The target is a TNase-like domain-containing protein from Bacteroidota.

Target sequence: MQTKANKQILVRPHYEIVKVVDGDGLIVKNIFTNKEEEIRLLGIDAPELKICKKLKNDERELHLPSEFLIELGYRSFNFLKKKAKPKTNITIIQEVKNQQDRFGRTLAYIILPNGKTLNKILIQKGYAKPYNKVYCDELSLYQKLNLKAKRKKKGLYLTTDIF

Starting minibinder sequence: QSESDAREYRQYAQEFYRELERQFPGARREVDAADSNDPRFLDPRFIIPAGSSRLRPVPAFVPRMEERFRRRR

The two are predicted to dock like this:
Amino acid sequence: MQTKANKQILVRPHYEIVKVVDGDGLIVKNIFTNKEEEIRLLGIDAPELKICKKLKNDERELHLPSEFLIELGYRSFNFLKKKAKPKTNITIIQEVKNQQDRFGRTLAYIILPNGKTLNKILIQKGYAKPYNKVYCDELSLYQKLNLKAKRKKKGLYLTTDIF
Amino acid sequence: QSESDAREYRQYAQEFYRELERQFPGARREVDAADSNDPRFLDPRFIIPAGSSRLRPVPAFVPRMEERFRRRR
């Protein structure tokens, strides 16, 4: 009996970035059909940009004011905009068994023209943390990189120990 | 003009698919397009078996090939 099916990936070439919507989300489109798709970056979590249920939960759980968390969210958002400029060619990578979140957004890793993974860059530079509530294949790697970014006070960790 | 662009894209896409299969043995398309006129040819989805797939490095060649194709226009 084979045991290799549970970690299949889906590769979707021919996409480009349309715009960044927040610190862990972007709109992309197929360069031939022009059909747009909303991406939620798999395995990472960035602070929110506005008052919402998740931000209120973060305020309570982290013991940090909403205004501060929103400021952090804008720093992540602005960093992502610099790394994910419109019209950049990308490849979408999905895990076959974890393709969408409960809001219908596409869960994906985004591969940049230089071969780097956008999700990983955000962790390495300290602008997102691992999303520990849902497993993904890269989770363990992102947890290790997060510890390093925290030790080196990268990105958001320059001004807070947690977010 | 637009017909020569479509012919050029078809040749590029065939090269692209051969290279992808070489770099990811066992890769297959989720739905095979019958030919380059099939709408699914423009938005392919490749399934790569777990034993042969790695995120790092997803070859830079995929975005670079797309970038080269767009530059020629």

All structures and effects on binding described here are inferred by computation, not measured.

## Round 1: F46D+R56E

The starting design is the first template, the best design so far on which edits are made. Its strand residue Phe46 pairs backbone to backbone with target Val11 and rests against target Pro13, while its Arg56 has no lasting partner.

The modelled interface deteriorates sharply, and no reliable binding geometry emerges. Replacing an aromatic ring with a carboxylate beside nonpolar Pro13 is a plausible cause, although the charge reversal at 56 may contribute.

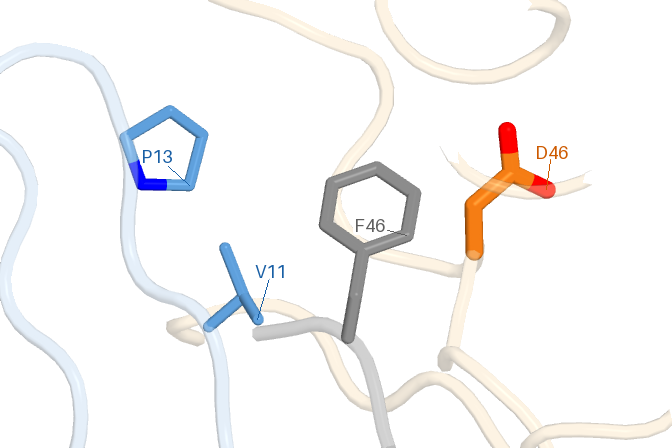
F46D overlaid on the template's pose near target Val11 and Pro13, with the old side chain gray, the new one orange and target residues blue. The close-ups each come from a single predicted structure, whose polar contacts are dashed; only those that persist from model to model count as bonds in the text.

## Round 2: S53I

Binder Ser53 lies in a loop and makes no consistent contact with the target. With isoleucine there, the design is expected to be a weaker binder.

Ile53 only grazes target Ile9, and binder Arg70 gains a hydrogen bond to target Asn89. The added hydrophobic bulk seems to find little to bury itself against.

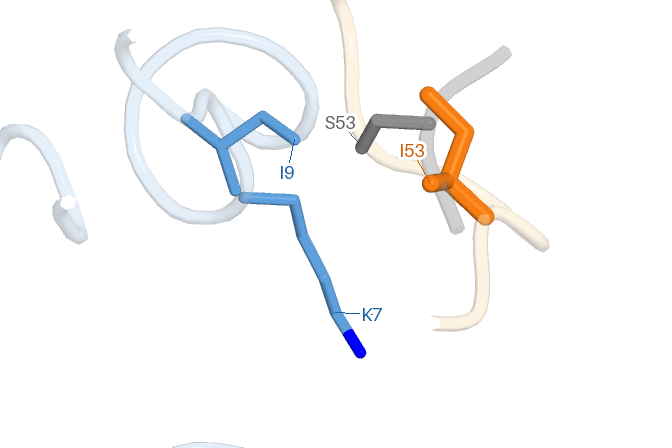
S53I beside target Lys7 and Ile9.

## Round 3: R28Y+F46E+I47F+P49L

Binder Ile47 lies against target Gln8, which the binder's loop residues Arg28 and Pro49 just brush. Phe46 is the strand residue that meets target Val11 and Pro13.

A much weaker binder is expected, and the variant cannot be placed with confidence. An acid at 46 is again a suspect, but the other edits could also disturb the strand and its surroundings.

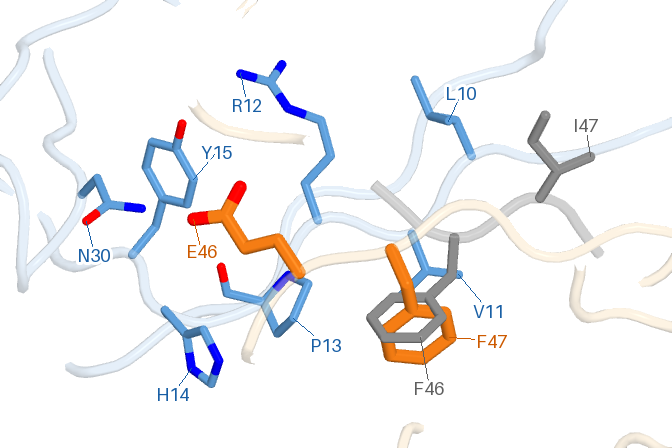
F46E and I47F overlaid on the template's pose, with target Leu10 through Tyr15 and Asn30.

## Round 4: Y9K+D43M+A60R+F69Y

In the template, Tyr9 and Phe69 both touch target Phe32, and Asp43 hydrogen-bonds to target Tyr15 and Asn30. Binder Ala60 skims the target's Pro113–Gly115 loop.

The modelled interface deteriorates. Binder Lys9 and Tyr69 still reach Phe32, Arg60 grazes Gly115, and Arg70 bonds to target Asn89. Met43 lies against target Asn30, Thr33 and Lys35 without the aspartate's hydrogen bonds. Their loss is a likely cost, though it is not tested separately.

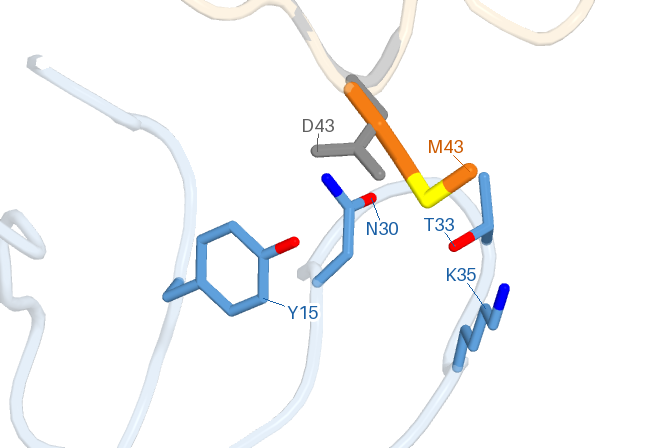
D43M among target Tyr15, Asn30, Thr33 and Lys35.

## Round 5: R70L

Arg70, on the binder's second helix, forms a salt bridge with target Glu16 and leans on target Ile31. This edit yields what is expected to be a weaker binder, with an uncertain position on the target.

Leucine cannot form the salt bridge, and in this template nothing appears to compensate.

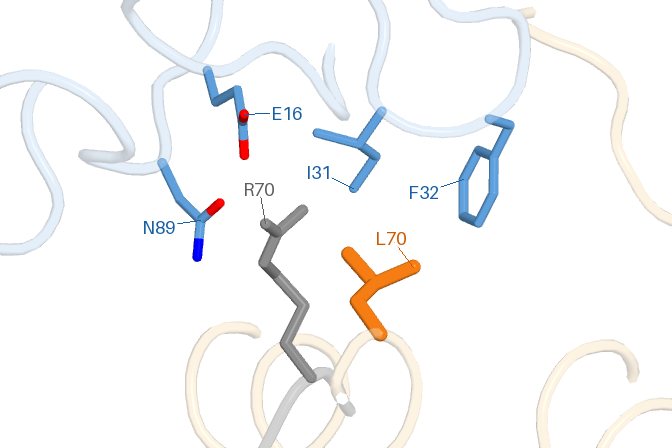
R70L with target Glu16, Ile31, Phe32 and Asn89.

## Round 6: G51Q+P63A+E67R+R70L

Binder Gly51 has no regular partner. On the second helix, Pro63 rests on target Leu112 and Pro113, Glu67 lightly touches target Asn89 and Pro113, and Arg70 pairs with target Glu16.

The modelled interface improves, and this variant becomes the template. Arg67 hydrogen-bonds to the backbone of Pro113, Leu70 settles against Asn89, Ala63 skims the target's Leu112–Gly115 loop, and Gln51 stays free. Binder Val62 replaces Val58 against target Ile111, while Val58 meets target Ile9.

Since R70L alone was unfavorable, its companions must change the balance. Arginine's reach to a backbone carbonyl and alanine's greater compatibility with a helix are both plausible explanations.

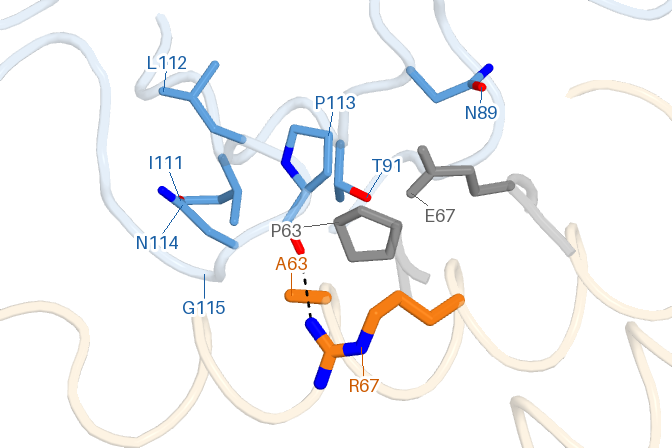
P63A and E67R near target Asn89, Thr91 and Ile111 through Gly115.

## Round 7: Y9F

Tyr9, on the binder's first helix, now touches target His14 and Phe32. Removing its hydroxyl leaves the modelled interface about as good as before, and the template stays.

Phe9 keeps the Phe32 contact but not the one with His14, suggesting that neither the hydroxyl nor that second contact contributes much.

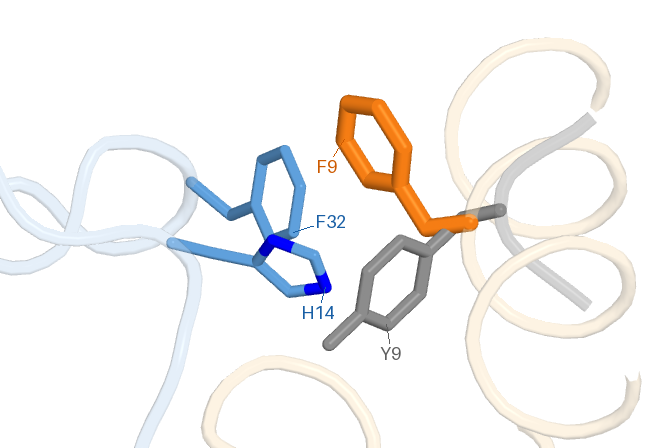
Y9F beside target His14 and Phe32.

## Round 8: Q51L+V62I

The template's Gln51 has no stable contact, whereas its Val62 sits against target Thr91 and Ile111. This variant is expected to be a far weaker binder.

No dependable arrangement of the complex is found. The extra carbon at 62 may crowd a close fit, or leucine may alter the loop at 51; the pair cannot distinguish these possibilities.

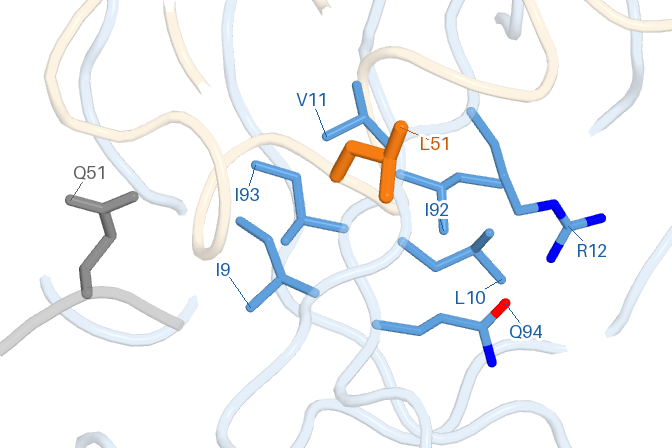
Q51L overlaid on the template's pose, with target Ile9 through Arg12 and Ile92 through Gln94.

## Round 9: E30L+L55F+V58Y+V62T

Binder Glu30 just reaches target Leu10. Along the second helix, Leu55 touches target Ile93, Tyr109 and Glu138, Val58 touches target Ile9 and Ile93, and Val62 meets target Thr91 and Ile111.

Here the modelled interface deteriorates severely, leaving the binder's placement unresolved. The helix covers a largely hydrophobic patch with aliphatic side chains. Aromatic rings may overfill that space while threonine adds an unwelcome hydroxyl, but no single edit can be blamed.

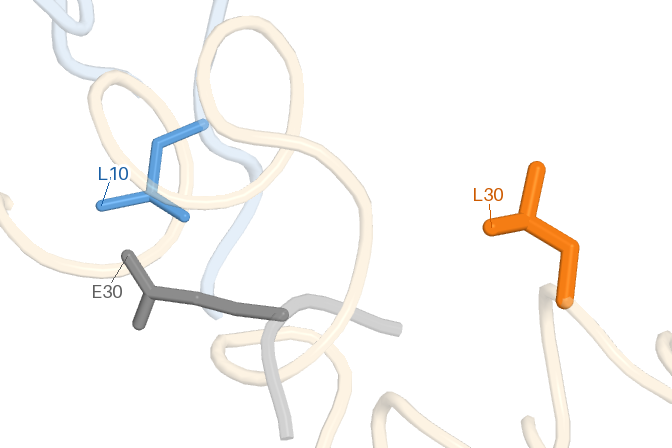
E30L overlaid on the template's pose near target Leu10.

## Round 10: R45Y+F46Y+E66K+L70E

Binder Arg45 lies against target Leu10 and the like-charged Arg12, and Phe46 meets target Val11 and Pro13. Binder Glu66 hydrogen-bonds to the side chain and backbone of target His14, while Leu70 touches target Asn89.

The result is expected to be a weaker binder. Tyr45 hydrogen-bonds to Arg12, and Tyr46 preserves the strand pairing. Lys66 leaves His14 to bond with target Asn89, Thr91 and the backbones of Pro13 and Ile90. Glu70 has no partner, and the binder loses nonpolar contacts at Pro44, Val62 and Phe69. The new hydrogen bonds apparently do not repay these losses.

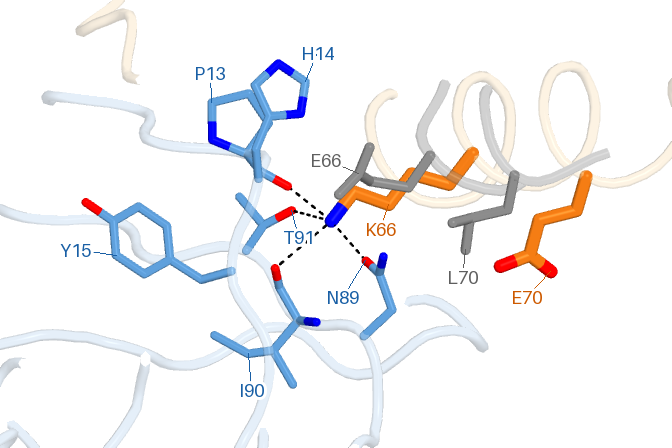
E66K and L70E with target Pro13 through Tyr15 and Asn89 through Thr91.

## Round 11: F16L+E66A

Phe16, on the binder's first helix, covers target Pro13, and binder Glu66 bonds to the neighboring target His14. With both shortened, the modelled interface deteriorates greatly.

The complex has no trustworthy geometry. Alanine cannot supply the glutamate's hydrogen bonds, and leucine offers proline a smaller surface, so either edit could loosen the hold on this loop.

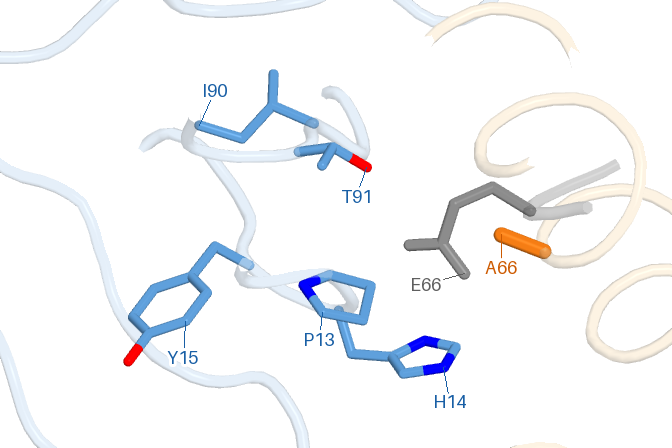
E66A near target Pro13, His14, Tyr15, Ile90 and Thr91.

## Round 12: F46E+I48V

Both edits fall on the binder's strand. Phe46 pairs with target Val11 and touches Pro13, while Ile48 pairs with target Ile9 and contacts its side chain.

A much weaker binder is expected, again without a settled binding mode. Every variant with an acid at 46 has behaved this way, whereas the one with tyrosine kept the pairing. This suggests that the position needs a ring or similar nonpolar bulk, though valine's shorter reach at 48 may also matter.

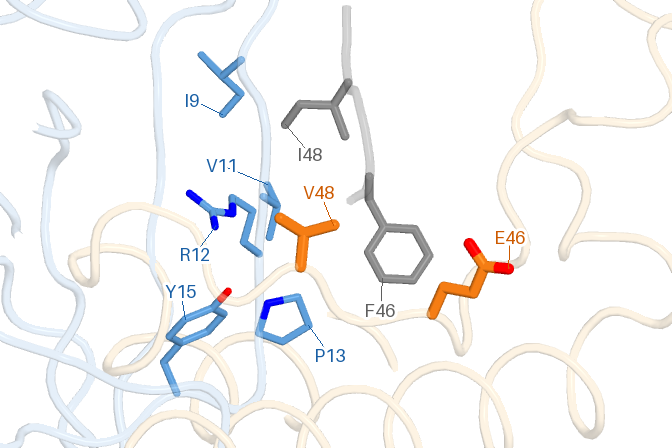
F46E and I48V overlaid on the template's pose, with target Ile9, Val11, Arg12, Pro13 and Tyr15.

## Round 13: Y9L+L42V

Binder Tyr9 touches target His14 and Phe32. Leu42, in a binder loop, also touches Phe32 and makes a backbone hydrogen bond to target Asn30.

The pair is expected to give a stronger binder and is carried into the template. Leu9 retains Phe32, while Val42 keeps both of its predecessor's interactions and adds target Thr33. Binder Asp5 also reaches Phe32, Tyr12 meets target Pro13, and Phe16 shifts from Pro13 to target Val11. Smaller side chains may let the binder nestle around Phe32, though their separate contributions are unknown.

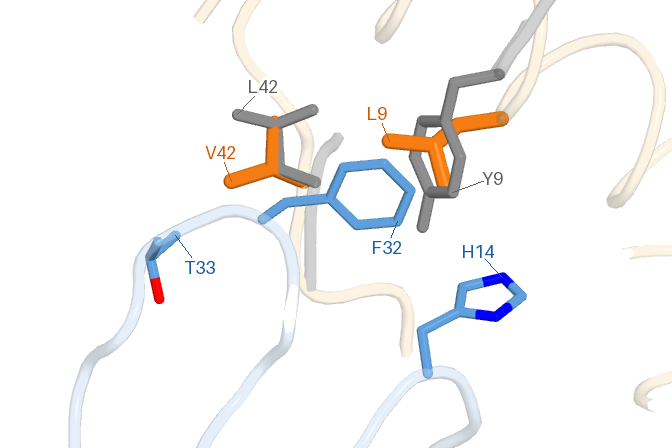
L42V and Y9L around target His14, Phe32 and Thr33.

## Round 14: Q1R+E8L+L9F+E66K

Binder Gln1 and Glu8 have no persistent target contacts. Leu9 rests on target Phe32, and Glu66 hydrogen-bonds to target His14.

Compared with the template, the modelled interface deteriorates sharply. Arg1 and Leu8 remain unengaged, and Phe9 still touches Phe32. Lys66 again trades His14 for bonds to target Pro13, Asn89, Ile90 and Thr91, while binder Leu55 loses a backbone hydrogen bond to target Glu138. Phenylalanine at 9 was tolerated earlier, so lysine is the likelier culprit, although the template has since changed.

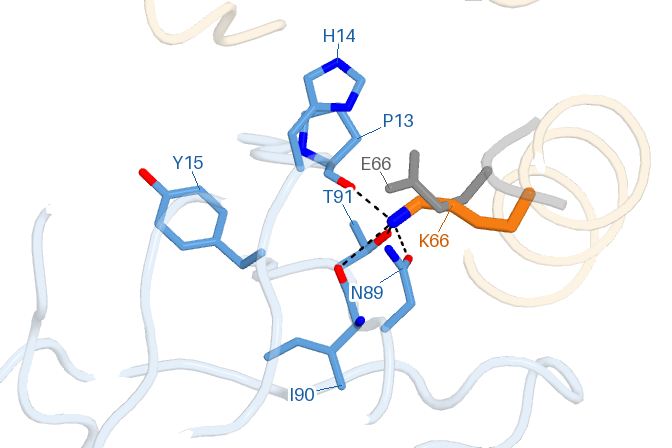
E66K among target Pro13 through Tyr15 and Asn89 through Thr91.

## Round 15: L9M+E66L

These edits replace the same binder Leu9, against target Phe32, and Glu66, bonded to target His14. The variant is expected to be a far weaker binder.

Met9 keeps Phe32. Leu66 touches His14 and target Asn89 but cannot hydrogen-bond through its side chain, and binder Val42 loses its hold on target Asn30 and Phe32. Together with the alanine and lysine variants, this points to a preference for glutamate at 66, although that position is never edited alone.

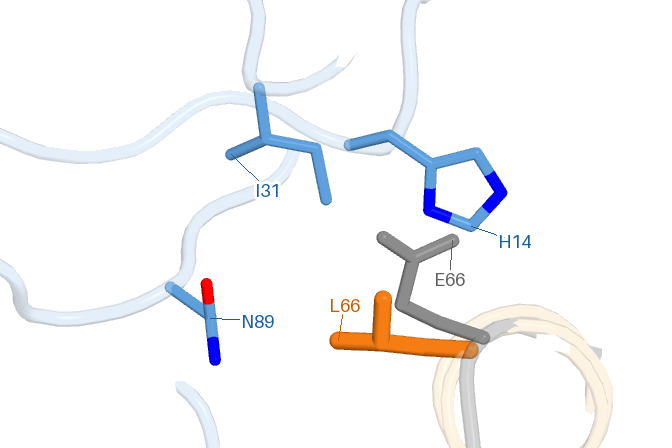
E66L near target His14, Ile31 and Asn89, with the old binder overlaid on the new pose.

## Round 16: R45M+V62N

Binder Arg45 lies along target Leu10 and Arg12, and Val62 now fits among target Val11, Thr91 and Ile111. The modelled interface deteriorates drastically.

The prediction gives no credible docking position. Methionine removes a possible repulsion with Arg12, but asparagine brings a polar amide into a mostly nonpolar site. With isoleucine and threonine also appearing in much poorer variants, position 62 seems sensitive to both size and polarity, though other edits always accompany it.

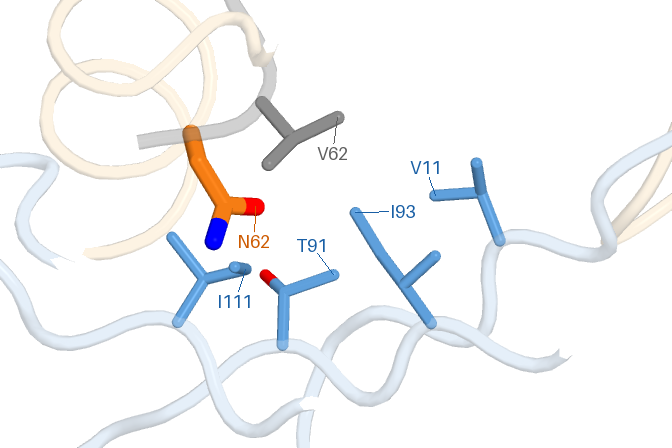
V62N overlaid on the template's pose, with target Val11, Thr91, Ile93 and Ile111.

## Round 17: P59I

Pro59, in the binder's second helix, rests on target Ile111. With this edit the modelled interface improves, and the variant becomes the template.

Ile59 keeps the Ile111 contact. Elsewhere, binder Ser53 gains a hydrogen bond to the backbone of target Lys7, Glu66 meets target Ile90, and Phe16 returns to target Pro13, while the Asp5 and Tyr12 contacts gained in round 13 disappear. Isoleucine offers a larger hydrophobic surface and restores a backbone NH, which may help the helix seat itself.

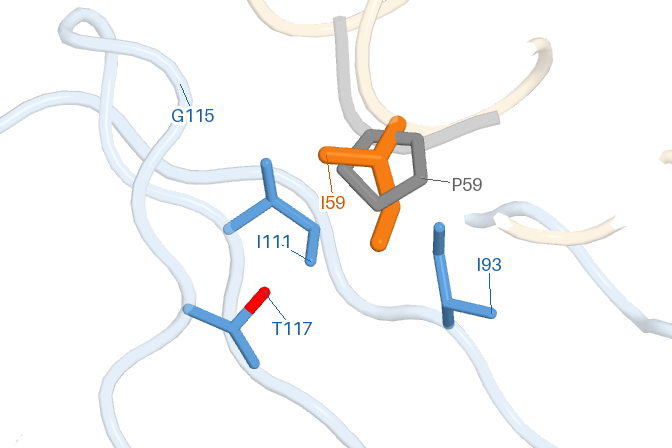
P59I with target Ile93, Ile111, Gly115 and Thr117.

## What the target wants from a binder

The best design is that of round 17, carrying Y9L+L42V+G51Q+P59I+P63A+E67R+R70L. Its interface is confidently modelled, and it is expected to be a much stronger binder than the starting design.

Final sequence: QSESDARELRQYAQEFYRELERQFPGARREVDAADSNDPRFVDPRFIIPAQSSRLRPVIAFVARMERRFLRRR

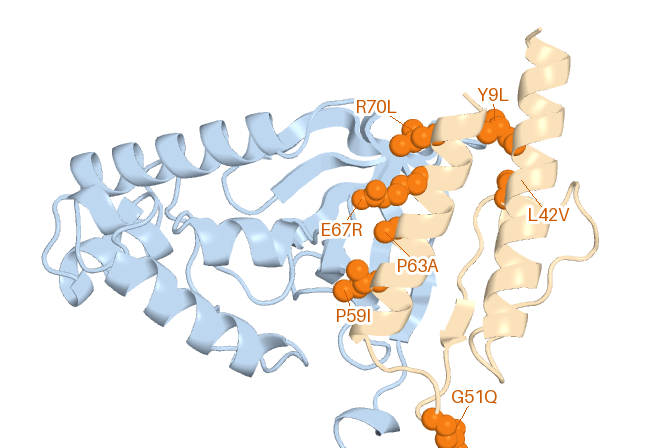
The final complex, with the target pale blue, the binder pale orange and side chains that differ from the start as orange spheres.

The predictions favor a binder strand that pairs with target Val11 and Ile9, with an aromatic residue at 46 over Pro13 and isoleucine at 48. Beside it, they favor aliphatic Leu55, Val58, Ile59 and Val62 across the target's Ile9, Thr91, Ile93, Tyr109 and Ile111. Binder Phe16 covers target Pro13 and His14, while compact Leu9 and Val42 suit target Phe32.

The favored polar partners are binder Asp43 for target Tyr15 and Asn30, Arg67 for the target Pro113 backbone, and Ser53 for the target Lys7 backbone. Glutamate is retained at 66, although it finally bonds to target Thr91 rather than His14.

The predictions disfavor isoleucine at 53, and R70L without its companion edits. Less directly, because those edits came in groups, they argue against acids at 46, aromatic rings at 55 and 58, larger or polar residues at 62, and the loss of the carboxylates at 43 and 66.